Mutations in a nanobody directed at Helicobacter HypA

The nanobody (VHH) described here covers a surface of the Helicobacter hydrogenase maturation factor HypA formed mainly by the N-terminal helix and a stretch of strand and loop near the C-terminus. Whatever is said about binding rests on assessments of predicted complexes, so structures and outcomes alike are computed rather than measured.

Target sequence: MHEYSVVTALLEQCDHYALESSAREIERVVVGIGEHSGIESALLQSAFETFKEESIYAKHAHLEIQIQPIMLACSSCGTSSTPEEQSYATCPKCASKSVRITQGRDMLLLRLEMLE

Starting nanobody: QVQLVESGGGLVQAGGSLRLSCAASGATFRILSVTWFRQAPGKEREFVAAVFTGSGYTTYLPSVKGRFTISRDNAKNTVYLQMSSLKPEDTAVYYCGGGRALWAMTPESIDYWGQGTQVTVSS

Backbone model:
Amino acid sequence: MHEYSVVTALLEQCDHYALESSAREIERVVVGIGEHSGIESALLQSAFETFKEESIYAKHAHLEIQIQPIMLACSSCGTSSTPEEQSYATCPKCASKSVRITQGRDMLLLRLEMLE
Amino acid sequence: QVQLVESGGGLVQAGGSLRLSCAASGATFRILSVTWFRQAPGKEREFVAAVFTGSGYTTYLPSVKGRFTISRDNAKNTVYLQMSSLKPEDTAVYYCGGGRALWAMTPESIDYWGQGTQVTVSS
């Protein structure tokens, strides 16, 4: 049910955005989904199609999901990279353990396309 | 025009408690979720706790789970971090952040930051 809660929160915020922007309708909702966020895109899409019927502004909206890959930043060599062999703790260039995940764990509302 | 302001930091002995507040003002509809981060001297800013707006779903850094509780007061546009069983390792500047992320565990997903509040836990 994680995806259902996420969709409900997304649609509530979309309605709030549309209201504050004096929009008549939302045509497209574009979200970024981290590949390591724990959100399954197929389930999110299905939940969106179900719950959008209850939205004031998004009843006819299309959900576009953009998958965001894991990215690492290394403080030792300055490289931004993708992990190798599912290692999120080690820089693939210099083998340093001074790495941080900078993308791929989050969910973002990237864009709303609205009609006036 | 969105502003986040942290408060509630201070000096506390190990085992003690503090409650941090993150008050949002301005165009608050642009804040889809609020996440607490912290930064110890010489370290990178790290995720601590997040709450989804609307649903109330929460998640925590494993080392603080069970000791810290994040909560939201919608009427006050304020998110709280209740910290208990504090350890010297929790010493850091605590920041709240938010924006277009419905779910943010990385600083790069944060559009608006507060100024930070210092928490110091003495042994």
């Amino acid at each position: 049910m994680h995806e259902y809660s996420v969709v409900t929160a997304l649609l509530e915020q979309c309605d709030h955005y549309a209201l504050e922007s004096s929009a008549r309708e939302i045509e497209r909702v574009v979200v970024g989904i981290g590949e390591h966020s724990g959100i399954e895109s197929a389930l999110l899409q299905s939940a969106f199609e179900t719950f959008k019927e209850e939205s004031i502004y998004a009843k006819h909206a299309h959900l576009e999901i953009q998958i965001q890959p894991i990215m690492l930043a290394c403080s030792s060599c300055g490289t931004s990279s993708t992990p190798e062999e599912q290692s999120y703790a080690t820089c693939p260039k210099c083998a340093s353990k001074s790495v941080r995940i900078t993308q791929g764990r989050d969910m973002l509302l990237l864009r709303l396309e609205m009609l006036e | 025009q969105v502003q986040l302001v942290e408060s509630g930091g201070g000096l506390v002995q190990a085992g003690g408690s503090l409650r941090l507040s993150c008050a949002a003002s301005g165009a608050t509809f642009r804040i889809l979720s609020v996440t607490w981060f912290r930064q110890a001297p010489g370290k990178e800013r790290e995720f601590v706790a997040a709450v989804f707006t609307g649903s109330g779903y929460t998640t925590y850094l494993p080392s603080v789970k069970g000791r810290f509780t994040i909560s939201r007061d919608n009427a006050k546009n304020t998110v709280y971090l209740q910290m208990s069983s504090l350890k010297p390792e929790d010493t850091a500047v605590y920041y709240c952040g938010g924006g277009r992320a419905l779910w943010a565990m990385t600083p790069e997903s944060i559009d608006y930051w507060g100024q930070g509040t210092q928490v110091t836990v003495s042994s």

Residues are numbered sequentially along each chain, without an antibody numbering scheme. Each round mutates the baseline, meaning the best nanobody so far.

Round 1 introduces Y57G/L102Y/T106E. In CDR2, Tyr57 rests on target His2. In CDR3, Leu102 lies against target Leu10, Met107, Leu108 and Leu109, while Thr106 touches target Thr102 and Arg105 and hydrogen-bonds to Asp106. The variant underperforms in silico and is dropped. Gly57 has no steady contact, and Tyr102 trades target Leu109 for Ala9. Glu106 forms a salt bridge with target Arg105 but sits near the like-charged Asp106. Lost packing and repulsion may both contribute, although the mutations cannot be judged separately here.

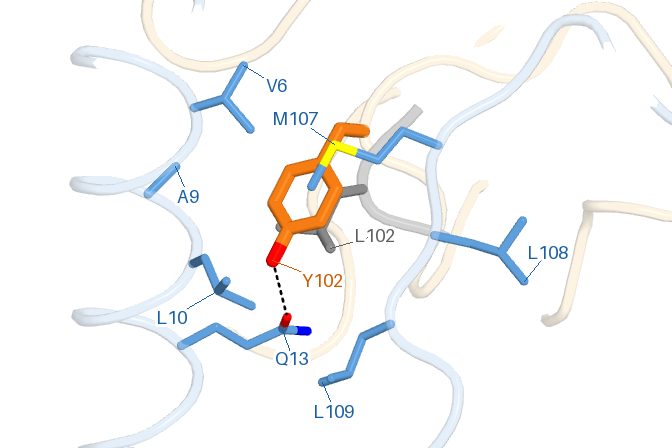
L102Y is shown near HypA Ala9, Leu10 and Met107, with the old side chain in gray, the new one in orange and target residues in blue. In every panel, a dashed line is a polar contact in that particular model; the text counts only contacts that most of the models share.

Round 2 tests R100I in CDR3, where the binder's arginine leans on target Leu108 and shares a backbone hydrogen bond with Leu109. Predicted binding is far weaker. Ile100 keeps the hydrogen bond but loses target Leu108, which suggests that the long arginine side chain supplies useful packing in this design.

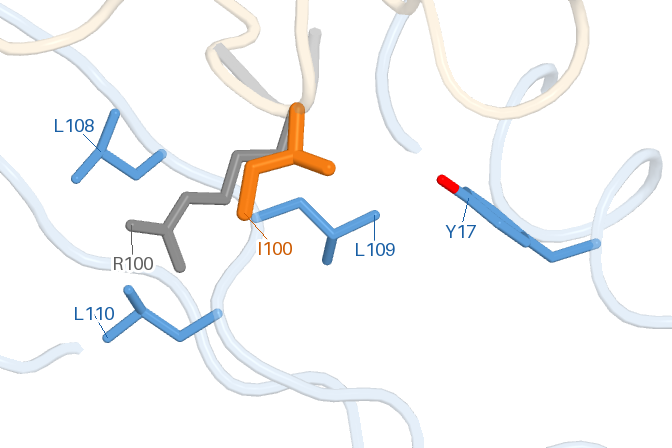
R100I is shown beside HypA Tyr17, Leu108 and Leu109.

Round 3 combines L32F/V34M/W103I. In CDR1, Leu32 contacts target Gln13 and Leu109, and Val34 has no steady partner on HypA. In CDR3, Trp103 lies on target Asp106 and Met107 and hydrogen-bonds to the backbones of Arg105 and Met107. The modelled interaction gets stronger, and all three mutations enter the baseline. Phe32 meets target Gln13 and His16 on the helix, while Met34 stays out of contact. Ile103 gives up the bond to target Arg105, keeps the one to Met107 and reaches Ile39. Elsewhere, binder Ser55 gains target Ser5, binder Arg100 exchanges its Leu108 contact for a backbone hydrogen bond to target Gln13, and binder Phe29 leaves target Tyr17 and Glu20. A better hydrophobic fit is plausible, but no single mutation can be credited.

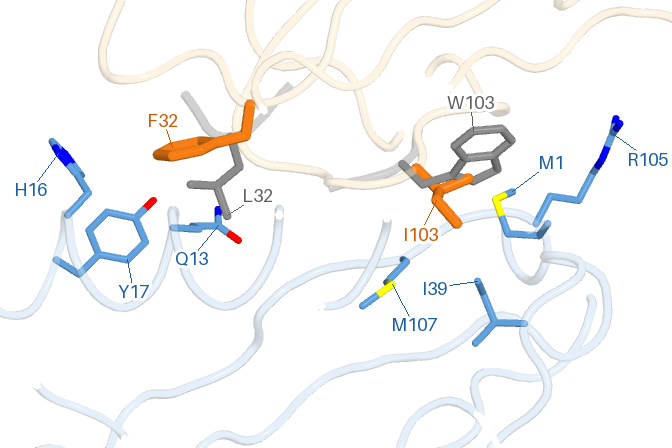
W103I and L32F appear with HypA Gln13, His16, Ile39 and Met107.

Round 4 makes L102F. The leucine now sits among target Ala9, Leu10, Gln13 and Met107, between helix and strand. The mutation is predicted to be strongly deleterious. Phe102 keeps its backbone bond to target Met107 but loses Gln13. Binder Phe32 also leaves target His16, and binder Arg100 loses its bond to Gln13, as though the larger ring displaced the nanobody from the helix.

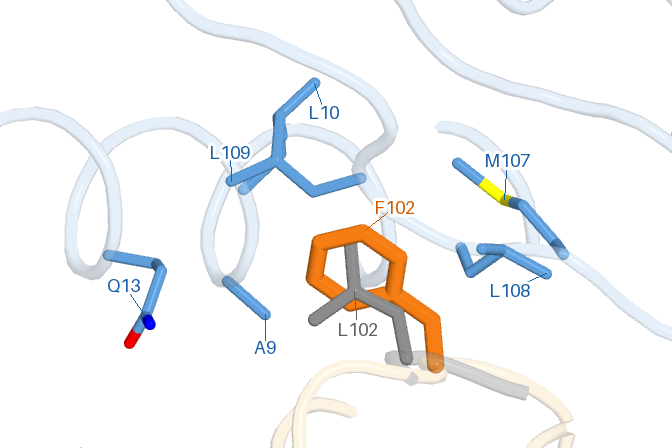
L102F is shown among HypA Ala9, Leu10, Gln13 and Met107.

In round 5, M105E replaces a CDR3 methionine that lies along target Arg105 and hydrogen-bonds through its backbone to Asp106. The change is predicted to be neutral and is not kept. Glu105 preserves the backbone bond and forms a salt bridge with target Arg105. Charged groups must shed water to pair, so the bridge may be worth no more than the packing it replaces.

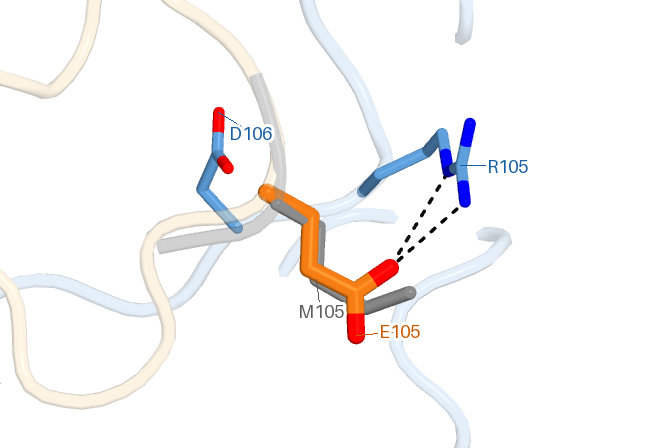
M105E is drawn next to HypA Arg105 and Asp106.

Round 6 brings S109A, at a CDR3 serine that touches and hydrogen-bonds to target Asp106. Predicted binding is about the same, and the serine stays. Ala109 retains the contact without the hydrogen bond, implying that this hydroxyl adds little.

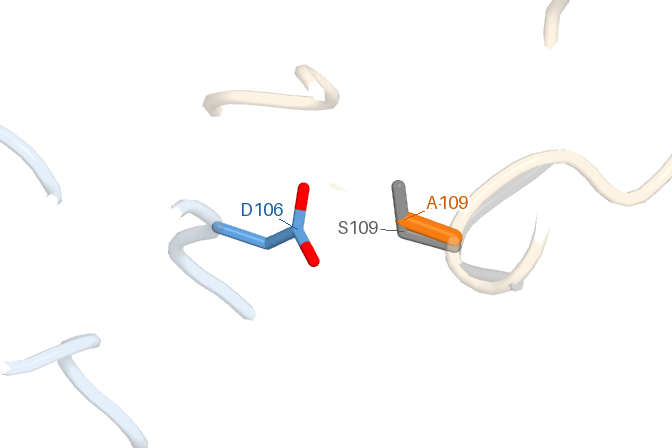
S109A is shown with HypA Asp106.

Round 7 applies A101F to a CDR3 alanine that rests against target Leu108. The variant underperforms by a wide margin in silico. Phe101 only grazes target Gln13, Met107 and Leu108. Binder Phe29, Arg100 and Ile103 lose their respective contacts with target His16, Gln13 and Ile39, so the ring probably shifts the loop out of its close fit.

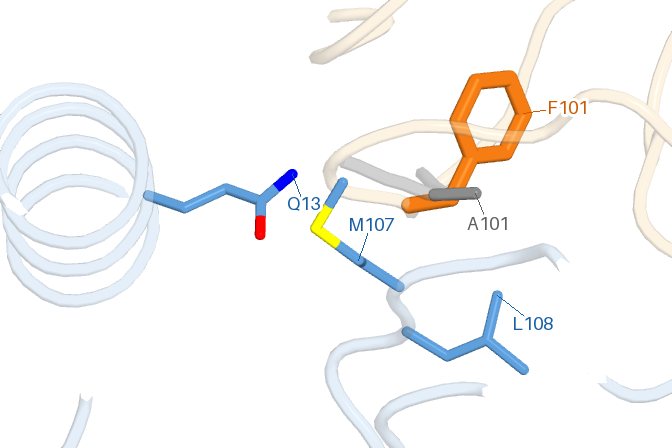
A101F appears beside HypA Gln13, Met107 and Leu108.

Round 8 examines T106F. The threonine contacts target Thr102, Arg105 and Asp106, and bonds to that aspartate through both backbone and hydroxyl. The modelled interaction gets much weaker. Phe106 spreads onto target Ile101 and Gln103 but makes no hydrogen bond to Asp106, and contacts along the helix rearrange. Broader packing apparently cannot replace a small polar residue matched to the aspartate.

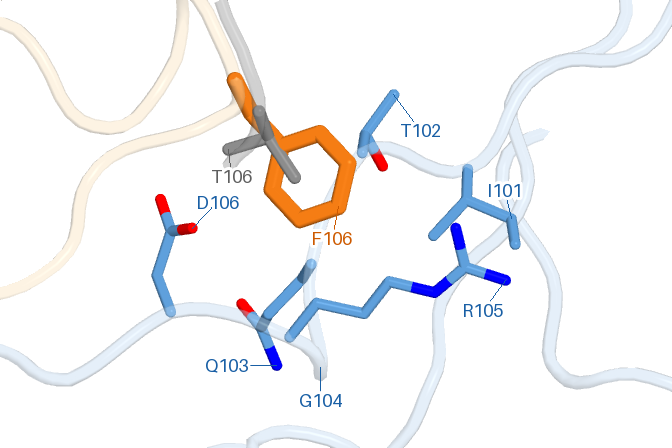
T106F is shown against the HypA segment from Ile101 to Asp106.

Round 9 introduces F52M in CDR2, where the phenylalanine touches target Val6. This variant outperforms the baseline in silico and takes its place. Met52 still touches target Val6, and binder Tyr57 now reaches it too, while binder Ile103 loses target Asp106. The flexible methionine may keep the hydrophobic contact while letting the tyrosine settle closer to the helix.

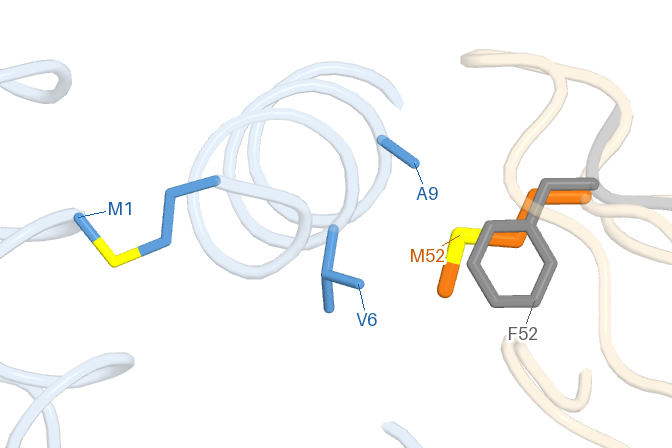
F52M is drawn with HypA Met1, Val6 and Ala9.

Round 10 combines F29H/A101W/I103W. Phe29 in CDR1 contacts target His16, binder Ala101 contacts target Leu108, and binder Ile103 contacts target Ile39 and Met107. Together the mutations are expected to hurt considerably. His29 merely brushes the helix, Trp101 lies on target Leu108 and Leu109, and Trp103 keeps its backbone bond but loses the isoleucine's packing. Binder Leu102 no longer hydrogen-bonds to target Met107. Tryptophans on either side of the leucine may distort the loop, though the individual effects are unresolved.

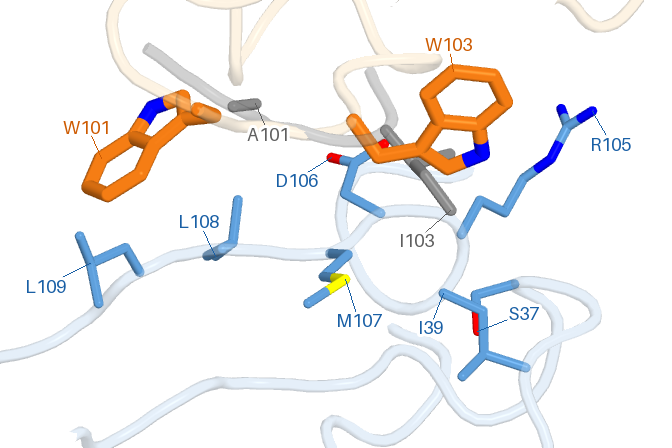
I103W and A101W appear with HypA Ile39, Met107, Leu108 and Leu109.

Round 11 makes G54R at a CDR2 glycine in marginal contact with target Glu12. The modelled interaction is essentially unchanged, so the baseline stands. Despite its complementary charge, Arg54 also only skims the glutamate and probably remains mostly in solvent.

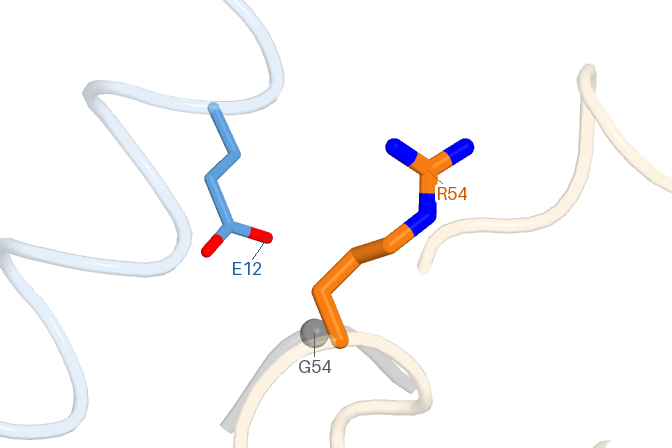
G54R is shown near HypA Glu12.

Round 12 tests L102F/I103Y/E108V, all in CDR3. Leu102 sits between the target's helix and strand, Ile103 touches target Ile39 and Met107, and Glu108 contacts target Thr102 and forms a salt bridge with target Arg100. Predicted binding is much weaker. Phe102 loses target Ala9 and Gln13, Tyr103 makes only glancing contacts, and Val108 keeps target Thr102 without the salt bridge. L102F alone is strongly unfavorable in round 4 and could account for much of this, leaving the cost of the other mutations uncertain.

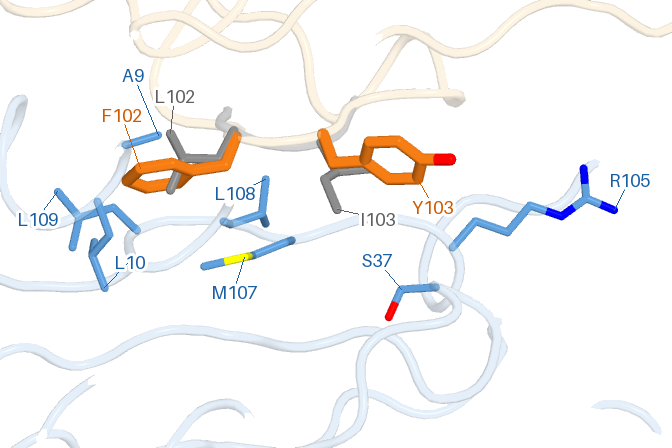
L102F and I103Y are drawn with HypA Leu10, Ser37, Arg105 and Met107.

In round 13, Y57D replaces the CDR2 tyrosine that covers target His2 and Val6. The mutation is predicted to be deleterious. Asp57 hydrogen-bonds to target His2, but the ring's packing is gone, and binder Ala101 loses target Leu108. The start of the helix seems better served by a broad aromatic surface than by a short, charged side chain.

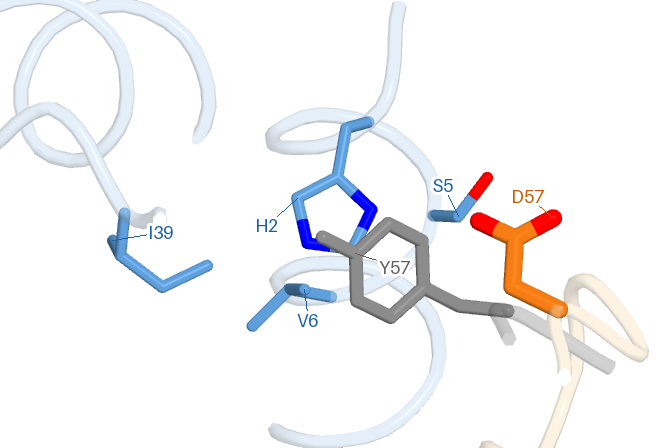
Y57D is shown with HypA His2, Ser5, Val6 and Ile39.

Round 14 applies R100I to the current baseline, in which the binder's arginine engages target Gln13 through its backbone alone. The variant performs on a par with the baseline in silico and is not adopted. Ile100 makes the same backbone bond. The contrast with round 2 likely arises because the arginine no longer has a contact with target Leu108 to lose. The cost of a mutation can thus depend on the design that receives it.

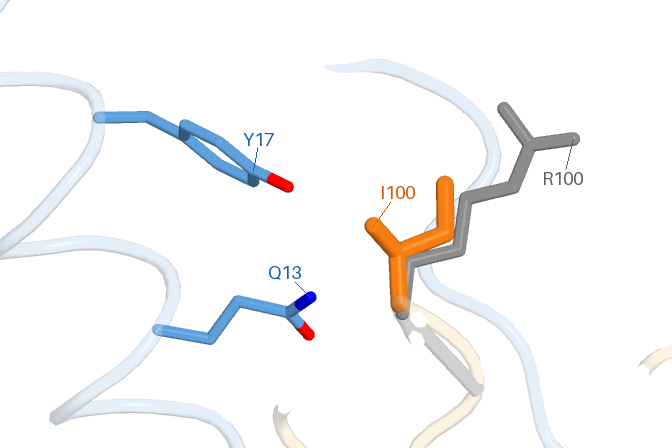
R100I appears beside HypA Gln13 and Tyr17.

Round 15 introduces A104K at a CDR3 alanine that lightly touches target Asp106. This is expected to hurt severely. The variant cannot be placed on HypA with confidence, so there are no contacts to explain the result. One possibility is that the loop cannot accommodate a long side chain here, even with an opposite charge nearby.

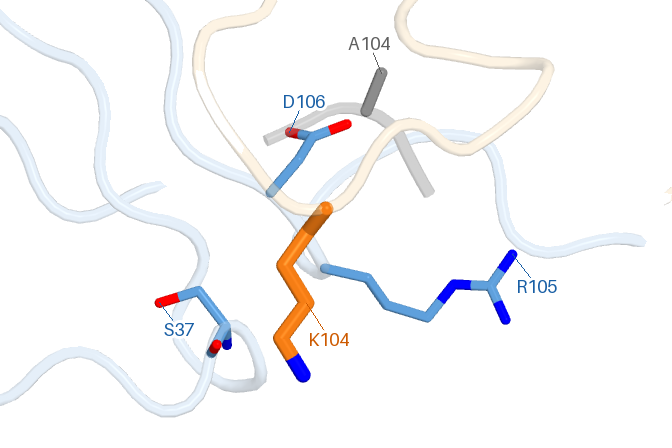
A104K is shown with HypA Ser37, Arg105 and Asp106.

Round 16 tests L102Y alone, replacing the leucine that contacts target Ala9, Leu10, Gln13 and Met107. The modelled interaction becomes far weaker. Tyr102 keeps all of these partners, yet binder Phe32, Tyr57 and Arg100 lose their respective contacts with target His16, Val6 and Gln13. As with phenylalanine, the ring appears to fit only at the expense of other contacts along the helix.

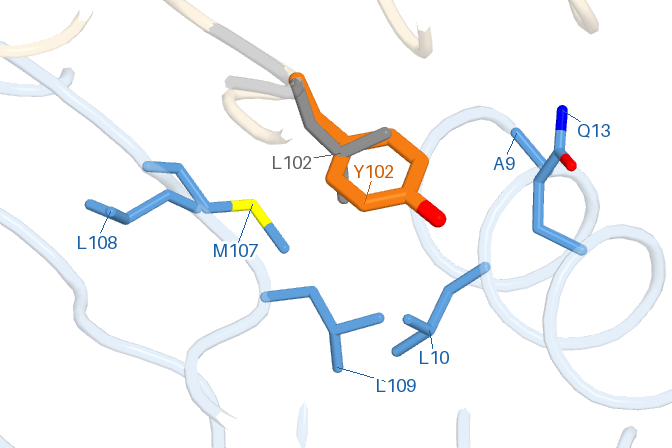
L102Y is drawn among HypA Ala9, Leu10, Gln13 and Met107.

Round 17 brings G54Q, at the CDR2 glycine that just grazes target Glu12. The mutation is predicted to be neutral, and the glycine stays. Gln54 does rest against target Glu12, but the added contact brings no evident gain. Together with the arginine of round 11, this suggests a position at the rim of the interface where the side chain matters little.

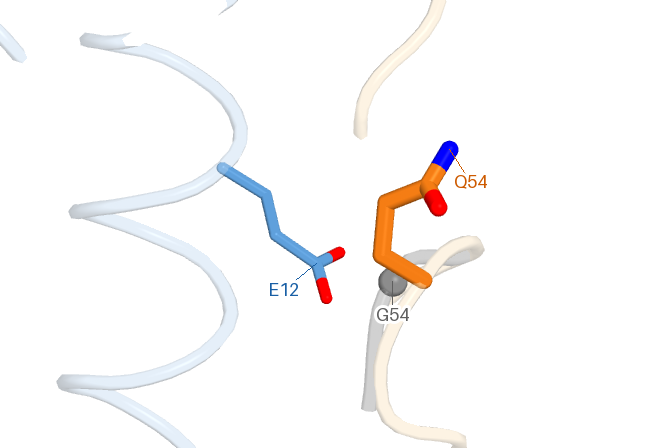
G54Q appears next to HypA Glu12.

Round 18 combines L102R/T106S/E108W. In the baseline, Leu102 lies against target Leu10 and Met107, Thr106 bonds to target Asp106, and Glu108 pairs with target Arg100. The variant greatly underperforms in silico. No reliable arrangement of the complex emerges, so the cause cannot be read from contacts. A charge in the largely nonpolar leucine site and removal of the salt bridge are both plausible contributors.

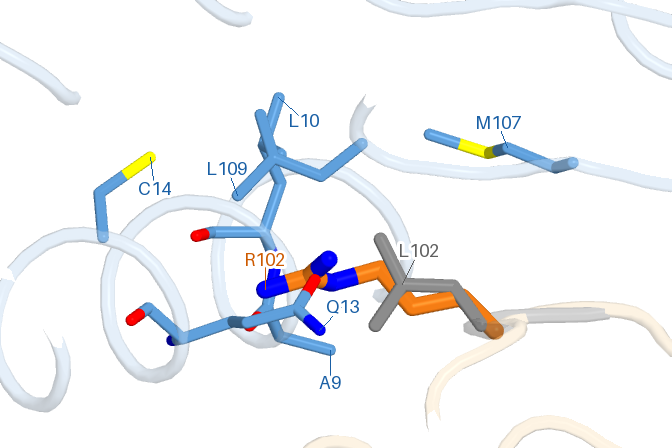
L102R is laid onto the baseline's pose, near HypA Ala9, Leu10, Gln13 and Met107.

The best design overall comes from round 9 and carries L32F/V34M/F52M/W103I. Its interface is modelled with confidence, and its predicted binding is far stronger than that of the starting nanobody.

Final nanobody: QVQLVESGGGLVQAGGSLRLSCAASGATFRIFSMTWFRQAPGKEREFVAAVMTGSGYTTYLPSVKGRFTISRDNAKNTVYLQMSSLKPEDTAVYYCGGGRALIAMTPESIDYWGQGTQVTVSS

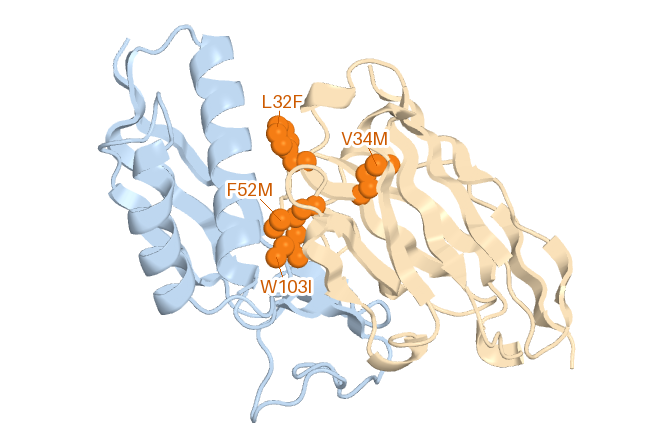
The whole final complex is shown with HypA in pale blue, the nanobody in pale orange and the side chains that differ from the start as orange spheres.

The predictions favor a binder whose CDR3 pairs backbone to backbone with HypA Met107 and presents compact side chains around it. Leucine suits position 102, between helix and strand, with alanines at 101 and 104. Isoleucine at 103 reaches target Ile39, although its benefit is seen only in combination. Beside this hydrophobic center, the favored design has Thr106 hydrogen-bonded to target Asp106, and Glu108 and framework Glu44 paired with target Arg100, though neither glutamate is tested alone. Along the helix, the models favor flexible Met52 and aromatic Tyr57 over target Val6, while Phe32, also introduced in combination, covers target Gln13, His16 and Tyr17.

The same predictions argue against aromatic rings at binder positions 101, 102 and 106, lysine at 104 and aspartate at 57. Positions 54, 105 and 109 tolerate the substitutions tried without gaining from them, as does 100 once its contact is through the backbone alone. On this surface, a close fit that preserves neighboring contacts is expected to matter more than added bulk or an extra complementary charge.